Side-chain changes in a minibinder against a bacterial FAS1 domain-containing protein

The binder covers a mixed surface on its target, a bacterial FAS1 domain-containing protein. Loops rich in proline and glycine adjoin a hydrophobic patch, which is bordered by helices carrying threonines and charged side chains.

Target sequence: MKRNLLATMLLTSIAALTACQQDAATDTTAAATAPVEAPATAPQDTTAMDPAMSAEADASAQTENPMVGGAPMFADRDIVTNASTSQDHTTLVAAVQAAGLVDTLKGPGPFTVFAPTNAAFEKLPAGTVDGLLKPEMKDDLTKVLTYHVVPGNVDAAALTQQIQAGGGSAMLKTVQGEELTAKADGGKVTLTDAKGNVATVTTADVRQSNGVIHVIDTVLMP

The binder has 65 residues in three helices, and the first two supply most of the starting interface.

Starting sequence: QPYSKKDKKRFYYESKDLFEYFRKNQEIYTEFMILWMKIMRLYEKGENPEKYLKEYKKFLKKNLN

The two are predicted to dock like this:
Amino acid sequence: MKRNLLATMLLTSIAALTACQQDAATDTTAAATAPVEAPATAPQDTTAMDPAMSAEADASAQTENPMVGGAPMFADRDIVTNASTSQDHTTLVAAVQAAGLVDTLKGPGPFTVFAPTNAAFEKLPAGTVDGLLKPEMKDDLTKVLTYHVVPGNVDAAALTQQIQAGGGSAMLKTVQGEELTAKADGGKVTLTDAKGNVATVTTADVRQSNGVIHVIDTVLMP
Amino acid sequence: QPYSKKDKKRFYYESKDLFEYFRKNQEIYTEFMILWMKIMRLYEKGENPEKYLKEYKKFLKKNLN
Repeated sequence: MKRNLLATMLLTSIAALTACQQDAATDTTAAATAPVEAPATAPQDTTAMDPAMSAEADASAQTENPMVGGAPMFADRDIVTNASTSQDHTTLVAAVQAAGLVDTLKGPGPFTVFAPTNAAFEKLPAGTVDGLLKPEMKDDLTKVLTYHVVPGNVDAAALTQQIQAGGGSAMLKTVQGEELTAKADGGKVTLTDAKGNVATVTTADVRQSNGVIHVIDTVLMP
Repeated sequence: QPYSKKDKKRFYYESKDLFEYFRKNQEIYTEFMILWMKIMRLYEKGENPEKYLKEYKKFLKKNLN
């Protein structure tokens, strides 16, 4: 385990300050071998398949910068910075700002964000978005937004593998706490929310410095 | 006592390395991220995060080793 733990939560313990700035242990992600959950694991998708440890390989294997909402998405920028340039995601960005989640989503991650377009928000009943953006609705807005966030790098390959392993569906636990049901449908991933709404991933695997964005056509509701 | 940008920054700095530590277990990482995001949100709003900091400290005590 890496011991860059100088920031280990000292919320509890002062004595933890003598807890050794111990040298790195097992967590030598700099392992020279390519694969691993810190290192590469050659056997094809052993444990690294789901975990964020594939993030380093994904980052080095990033494809070209996809265009989202008329803007290129850069793998060396965070989720909020990239989304702020998308003309299709102005409502999502405004919601993230209103909920006070900007610095949170600029965090280290990795995060997987299912990002509804402006058109997805327009499918909601008239006044719904405006209502959620009211200051007194911040807690409800946060629940909706964090329902779109799954911890880790759950890219399209990981989703497909989890769906196959689950016999046609996979449950994704969101940061909000409730689950999404992922299925493969006609070569695309769909997500079913707790209310039975179905969103389609229209653009997958938009790499970010702190995770991955999948663009969706429907707002997910917990 | 409004919570300052320094309090949020200190929490962020002290917690950021824990993402690498906890992401190895999806259930633990999810619980960590839920608590972390609640606390960060409260600091960003200048509100009192103490209830969730207590939960967070219990979580760390249980899961750090």

Every structure and every shift in binding described here is a prediction, with no measurement behind it. Each round alters the best design so far, called the reference, and is compared with it. Changes are always in the binder, and target residues are identified as such.

Round 1 combines Y12K, R23F, W36Q and E47K, and is predicted to be highly damaging. In the reference, Y12 lies against target G107 and P108, R23 against target P110 and W36 against target T104, while E47 has no lasting contact. The variant cannot be placed reliably on the target. Losing aromatic packing is a plausible cause, but no single change can be blamed.

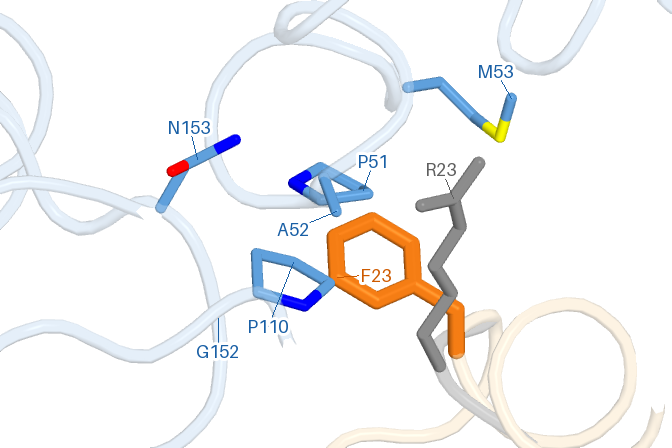
R23F is overlaid on the earlier pose near target P110 and G152, with the old side chain gray, the new one orange and target residues blue. Only one of the repeated predictions is pictured each time, with dashes for its possible hydrogen bonds; the description keeps to bonds found in a majority of the models.

Round 2 makes E14K, L18E, I34G and L60F, which are predicted to destabilize the complex greatly. I34 originally rests on target V175, E14 grazes target M9, and L18 and L60 make no steady contact. No trustworthy binding mode emerges afterward. Glycine removes a packing side chain and may weaken helix 2, though the other changes could also disturb the fold.

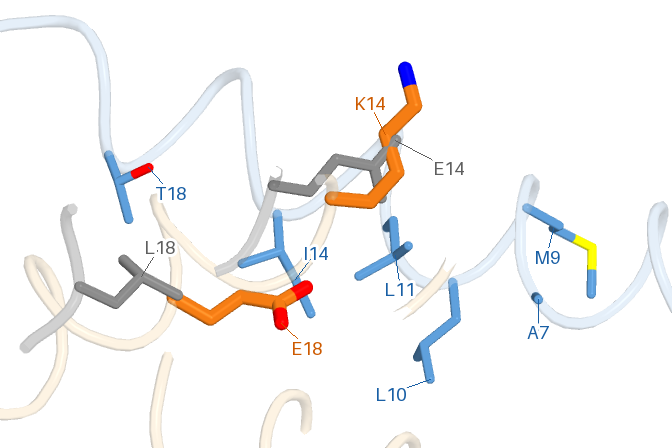
E14K and L18E are shown with target M9, L10 and L11.

Round 3, E44K alone, underperforms in silico. E44, on helix 2, packs against target D103 and hydrogen bonds to its backbone, despite their shared negative charge. In the shifted pose, K44 meets target G100 instead, and M40 gains target T104. Relieving the apparent repulsion seems to be insufficient for a gain.

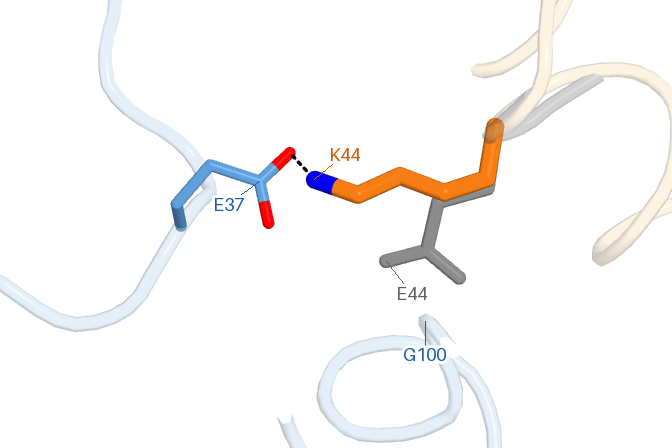
E44K is shown near target G100, with the old binder overlaid on the new pose.

Round 4 introduces R41W and is predicted to stabilize the complex. The helix 2 arginine forms a salt bridge with target D139 and hydrogen bonds to target T142 and the backbone of target A99. As the binder shifts, tryptophan gives up the salt bridge and backbone bond, but packs on D139 and T142 and still hydrogen bonds to T142. Its broad ring may cover this helical edge better. This variant becomes the reference.

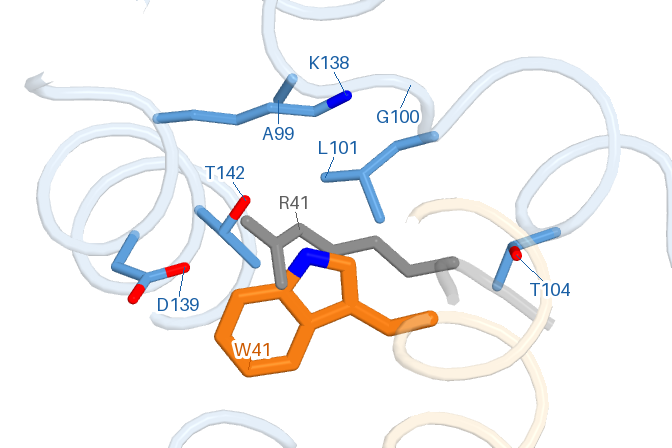
R41W is shown with target A99, D139 and T142.

Round 5, Y29N, is predicted to be strongly deleterious. From helix 2, Y29 hydrogen bonds to the backbone of target G109 and P110 and packs against target P110, P151 and G152. Asparagine only brushes G152 in an altered pose. It can form hydrogen bonds too, but is probably too short to span these loops.

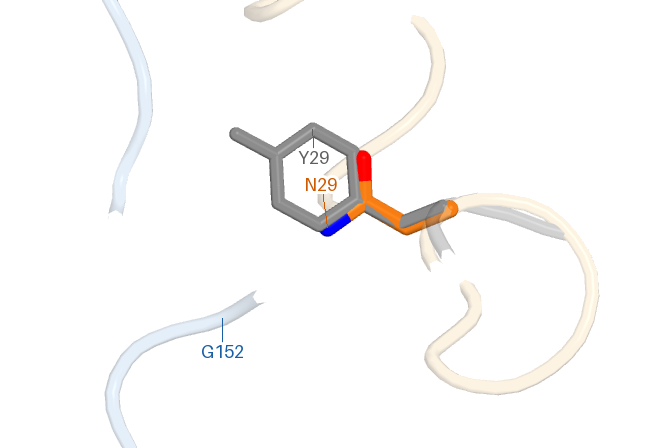
Y29N is shown beside target G152, with the old binder overlaid on the new pose.

In round 6, F19Y is predicted to be very harmful. F19, on helix 1, sits against target P108 and G109, whereas the tyrosine variant finds no dependable pose. The only addition is a hydroxyl, which suggests that this spot lacks either the room or a hydrogen-bonding partner for it.

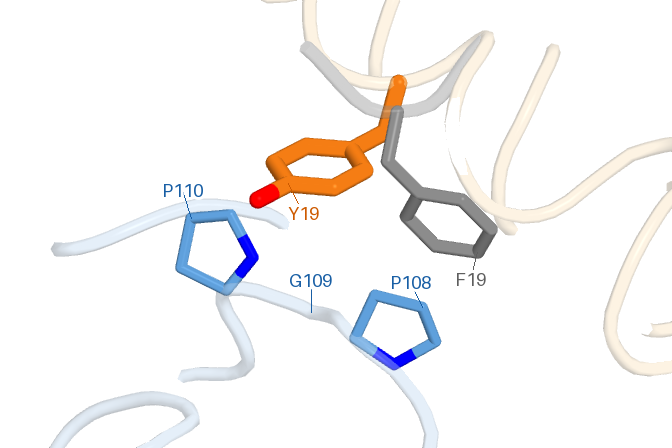
F19Y is overlaid on the earlier pose beside target P108, G109 and P110.

Round 7 applies E44K to the reference carrying W41, and is predicted to destabilize the complex. Here glutamate and lysine both contact target G100, although the pose moves. These contacts do not explain the loss, but lysine is now disfavored in two backgrounds.

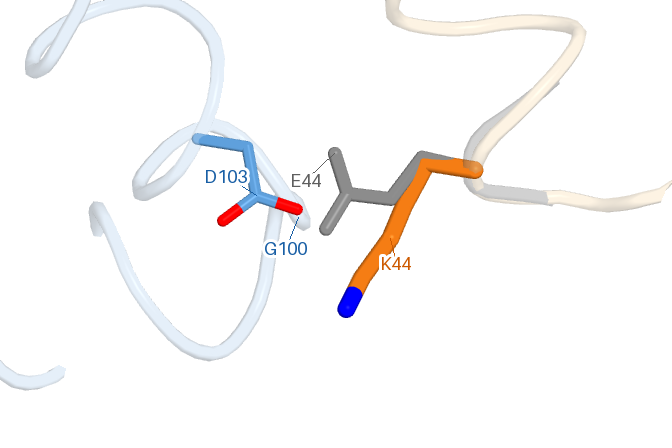
E44K is shown near target G100 and D103, with the old binder overlaid on the new pose.

Round 8 brings together Y12H, F19Y, E44G and K45Y, and underperforms badly in silico. In the reference, Y12 and F19 cover the loop around target P108, E44 touches target G100, and K45 packs on target K138 and pairs with target D139. The variant's placement is too uncertain to interpret. F19Y could be enough to account for this, given round 6.

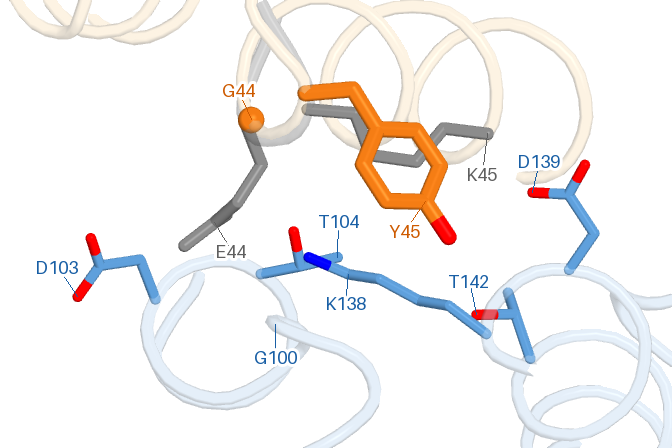
K45Y and E44G are overlaid on the earlier pose near target G100, K138 and D139.

Round 9 makes M33V, which is predicted to be highly beneficial. Both side chains pack from helix 2 onto target F111 and P151. With valine, however, the binder resettles, adding packing between K8 and target D103 and between F19 and target F111. The shorter side chain may let its neighbors approach more closely while keeping the spot hydrophobic. V33 joins W41 in the reference.

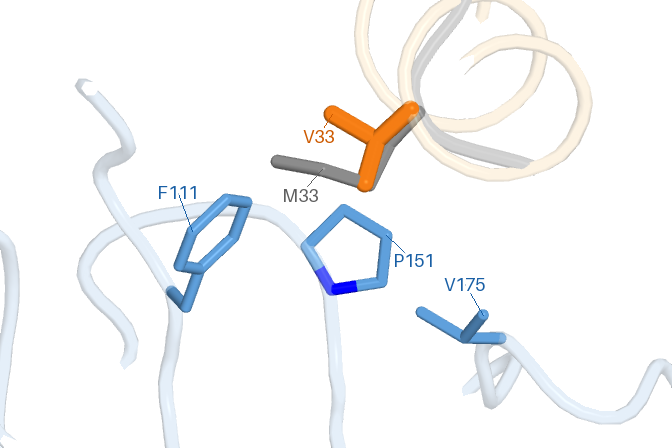
M33V is shown with target F111, P151 and V175, with the old binder overlaid on the new pose.

Round 10, Y12F, is predicted to be neutral. The pose moves, but either ring on helix 1 lies against target G107 and P108. The hydroxyl therefore looks unimportant here, in contrast to its effect at position 19. The reference keeps Y12.

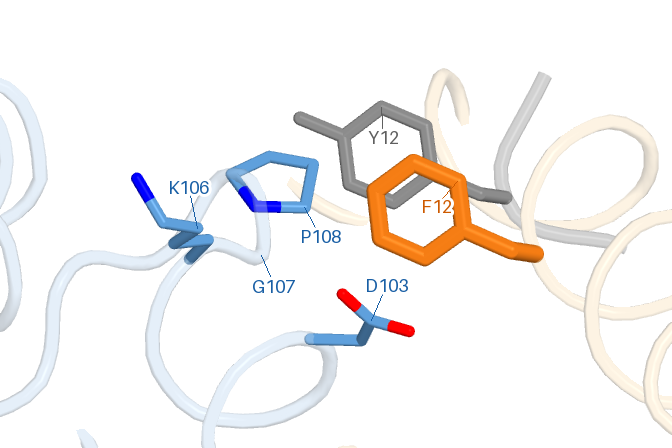
Y12F is shown beside target G107 and P108.

In round 11, Y21Q is predicted to be tolerated. The helix 1 tyrosine contacts target L17, outside the main site, and glutamine finds no regular partner. In the shifted pose, E44 leaves target D103 and forms a salt bridge with target K138. Either these effects offset each other or neither matters much. Y21 stays.

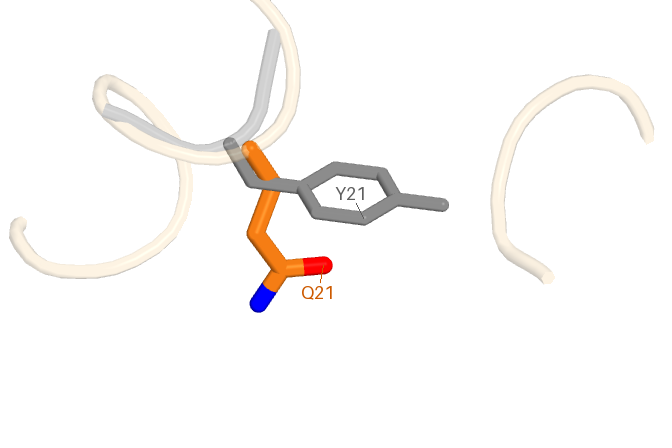
Y21Q is shown with the old binder overlaid on the new pose and no target residue near enough to draw.

Round 12 combines D17P, F19I, N25M and M40L, and is predicted to be severely damaging. Beforehand, F19 touches target P108, G109 and F111, M40 touches target T104, and D17 and N25 have no consistent partners. Afterward there is no credible pose. Proline may break helix 1, and isoleucine may be a poor substitute for the flat ring, but the effects cannot be separated.

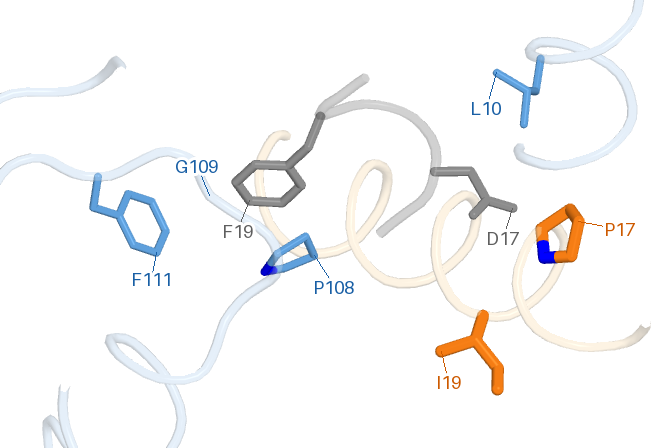
F19I and D17P are overlaid on the earlier pose near target P108, G109 and F111.

Round 13, M37I, is predicted to be harmless. M37 reaches from helix 2 to target T104, F111 and V175, and isoleucine keeps all but F111. Meanwhile, W36 gains target P108 and M40 loses target T104. This looks like an even trade in packing, and the reference is unchanged.

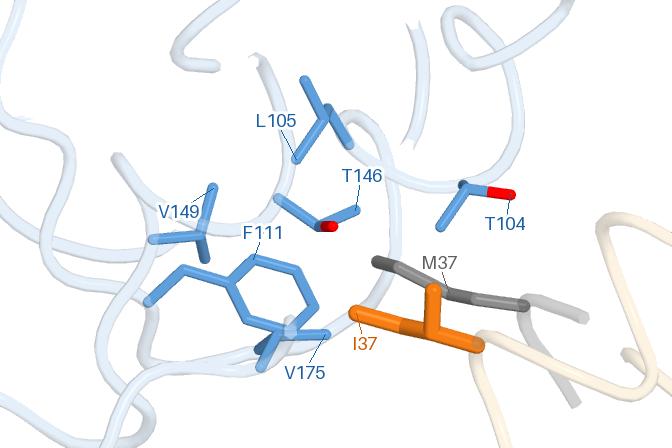
M37I is shown with target T104, F111 and V175.

Round 14 makes M37F, W41K, K45D and E55K, and outperforms the reference in silico. In a shifted pose, F37 keeps the methionine's partners and also reaches target L105 and T146. K41 loses the tryptophan's hydrogen bond to target T142 but still packs there, and forms a salt bridge with target D139. Position 45 switches its salt bridge from target D139 to target K138, though the aspartate remains near the like-charged D139. Position 55, on helix 3, has no steady contact either way. Fuller hydrophobic packing and rearranged charge pairs may both contribute, but neither is isolated. All four changes enter the reference.

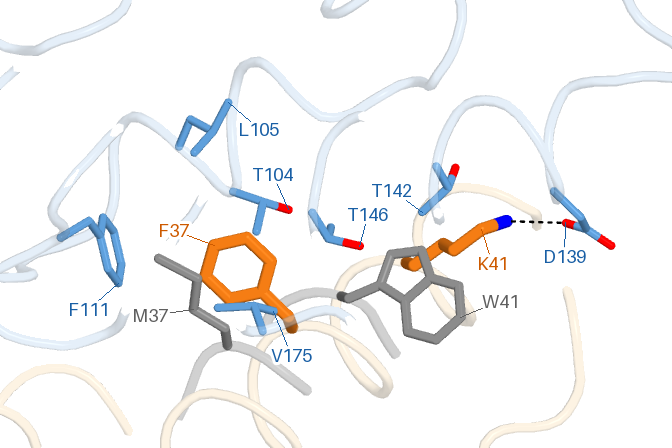
M37F and W41K are shown with target L105, F111, D139, T142 and T146.

In round 15, I34F is predicted to be neutral. The helix 2 isoleucine rests on target V175, while phenylalanine only skims target V175 and Q176 as the pose adjusts. The larger ring apparently finds nothing more to fill, and I34 remains.

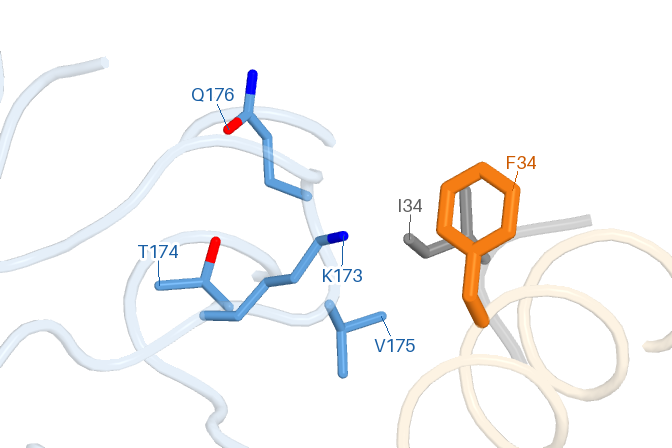
I34F is shown beside target V175 and Q176.

Round 16, D45Y, performs about as well as the reference in silico. Tyrosine loses the salt bridge to target K138, but in a shifted pose it packs on target A99 and K138 and hydrogen bonds to target T142 and the A99 backbone. These contacts, along with relief from the charge of target D139, may make up the difference. D45 is retained.

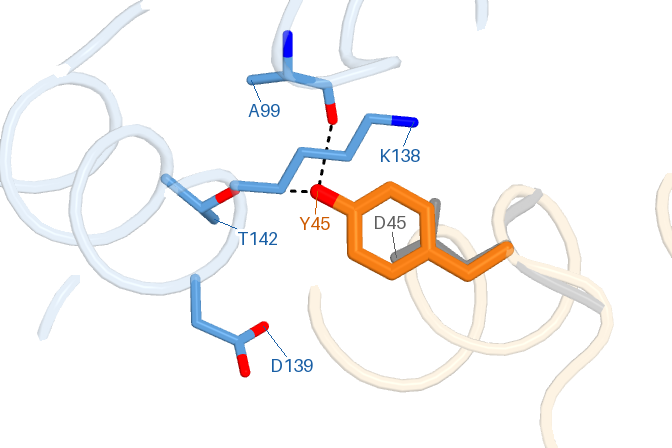
D45Y is shown near target A99, K138 and T142, with the old binder overlaid on the new pose.

Round 17 introduces Q26M, which is predicted to be tolerated. Q26, early in helix 2, hydrogen bonds to the backbone of target P151. Methionine makes only glancing contact with target P151 and G152 after the binder shifts, so that bond probably contributes little overall. The change is not carried forward.

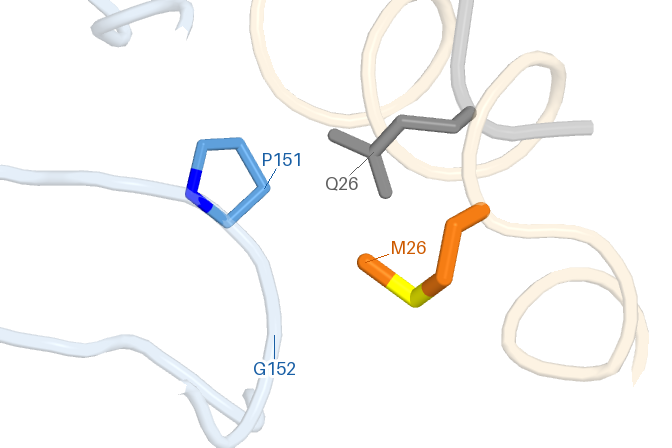
Q26M is shown beside target P151 and G152.

The best design overall comes from round 14 and differs from the start by M33V, M37F, R41K, K45D and E55K. It outperforms the start by a wide margin in silico, and its interface is modelled with confidence.

Final sequence: QPYSKKDKKRFYYESKDLFEYFRKNQEIYTEFVILWFKIMKLYEDGENPEKYLKKYKKFLKKNLN

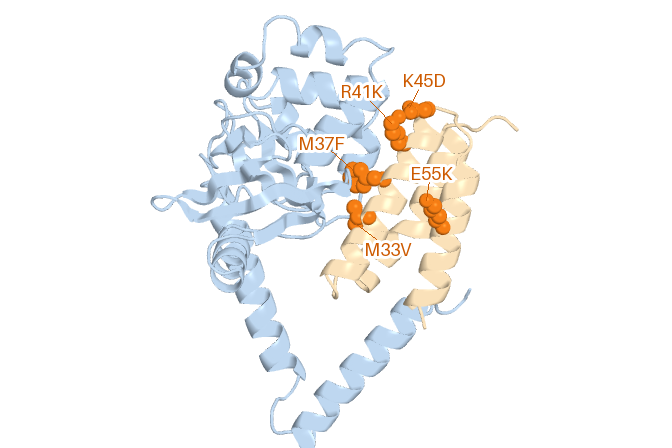
The final complex is shown with the target pale blue, the binder pale orange and side chains that differ from the start as orange spheres.

The predictions favor an interface carried by binder positions 19, 29, 33 and 37. They prefer phenylalanine at 19 against the loop around target P108, tyrosine at 29 to reach the backbone of target G109 and P110, and a compact valine at 33 over target F111 and P151. Position 37 accepts several hydrophobic side chains. Phenylalanine reaches the most surface there, although it is only tested alongside other changes.

At the polar edge, the favored designs have tryptophan or lysine at 41 against target D139 and T142, and either aspartate or tyrosine serves at 45. Positions 12, 21, 26 and 34 each tolerate the single change tried. The predictions argue against a hydroxyl at 19, a short polar residue at 29 and lysine at 44. Proline or glycine within the helices also looks risky, though that evidence comes only from combined changes.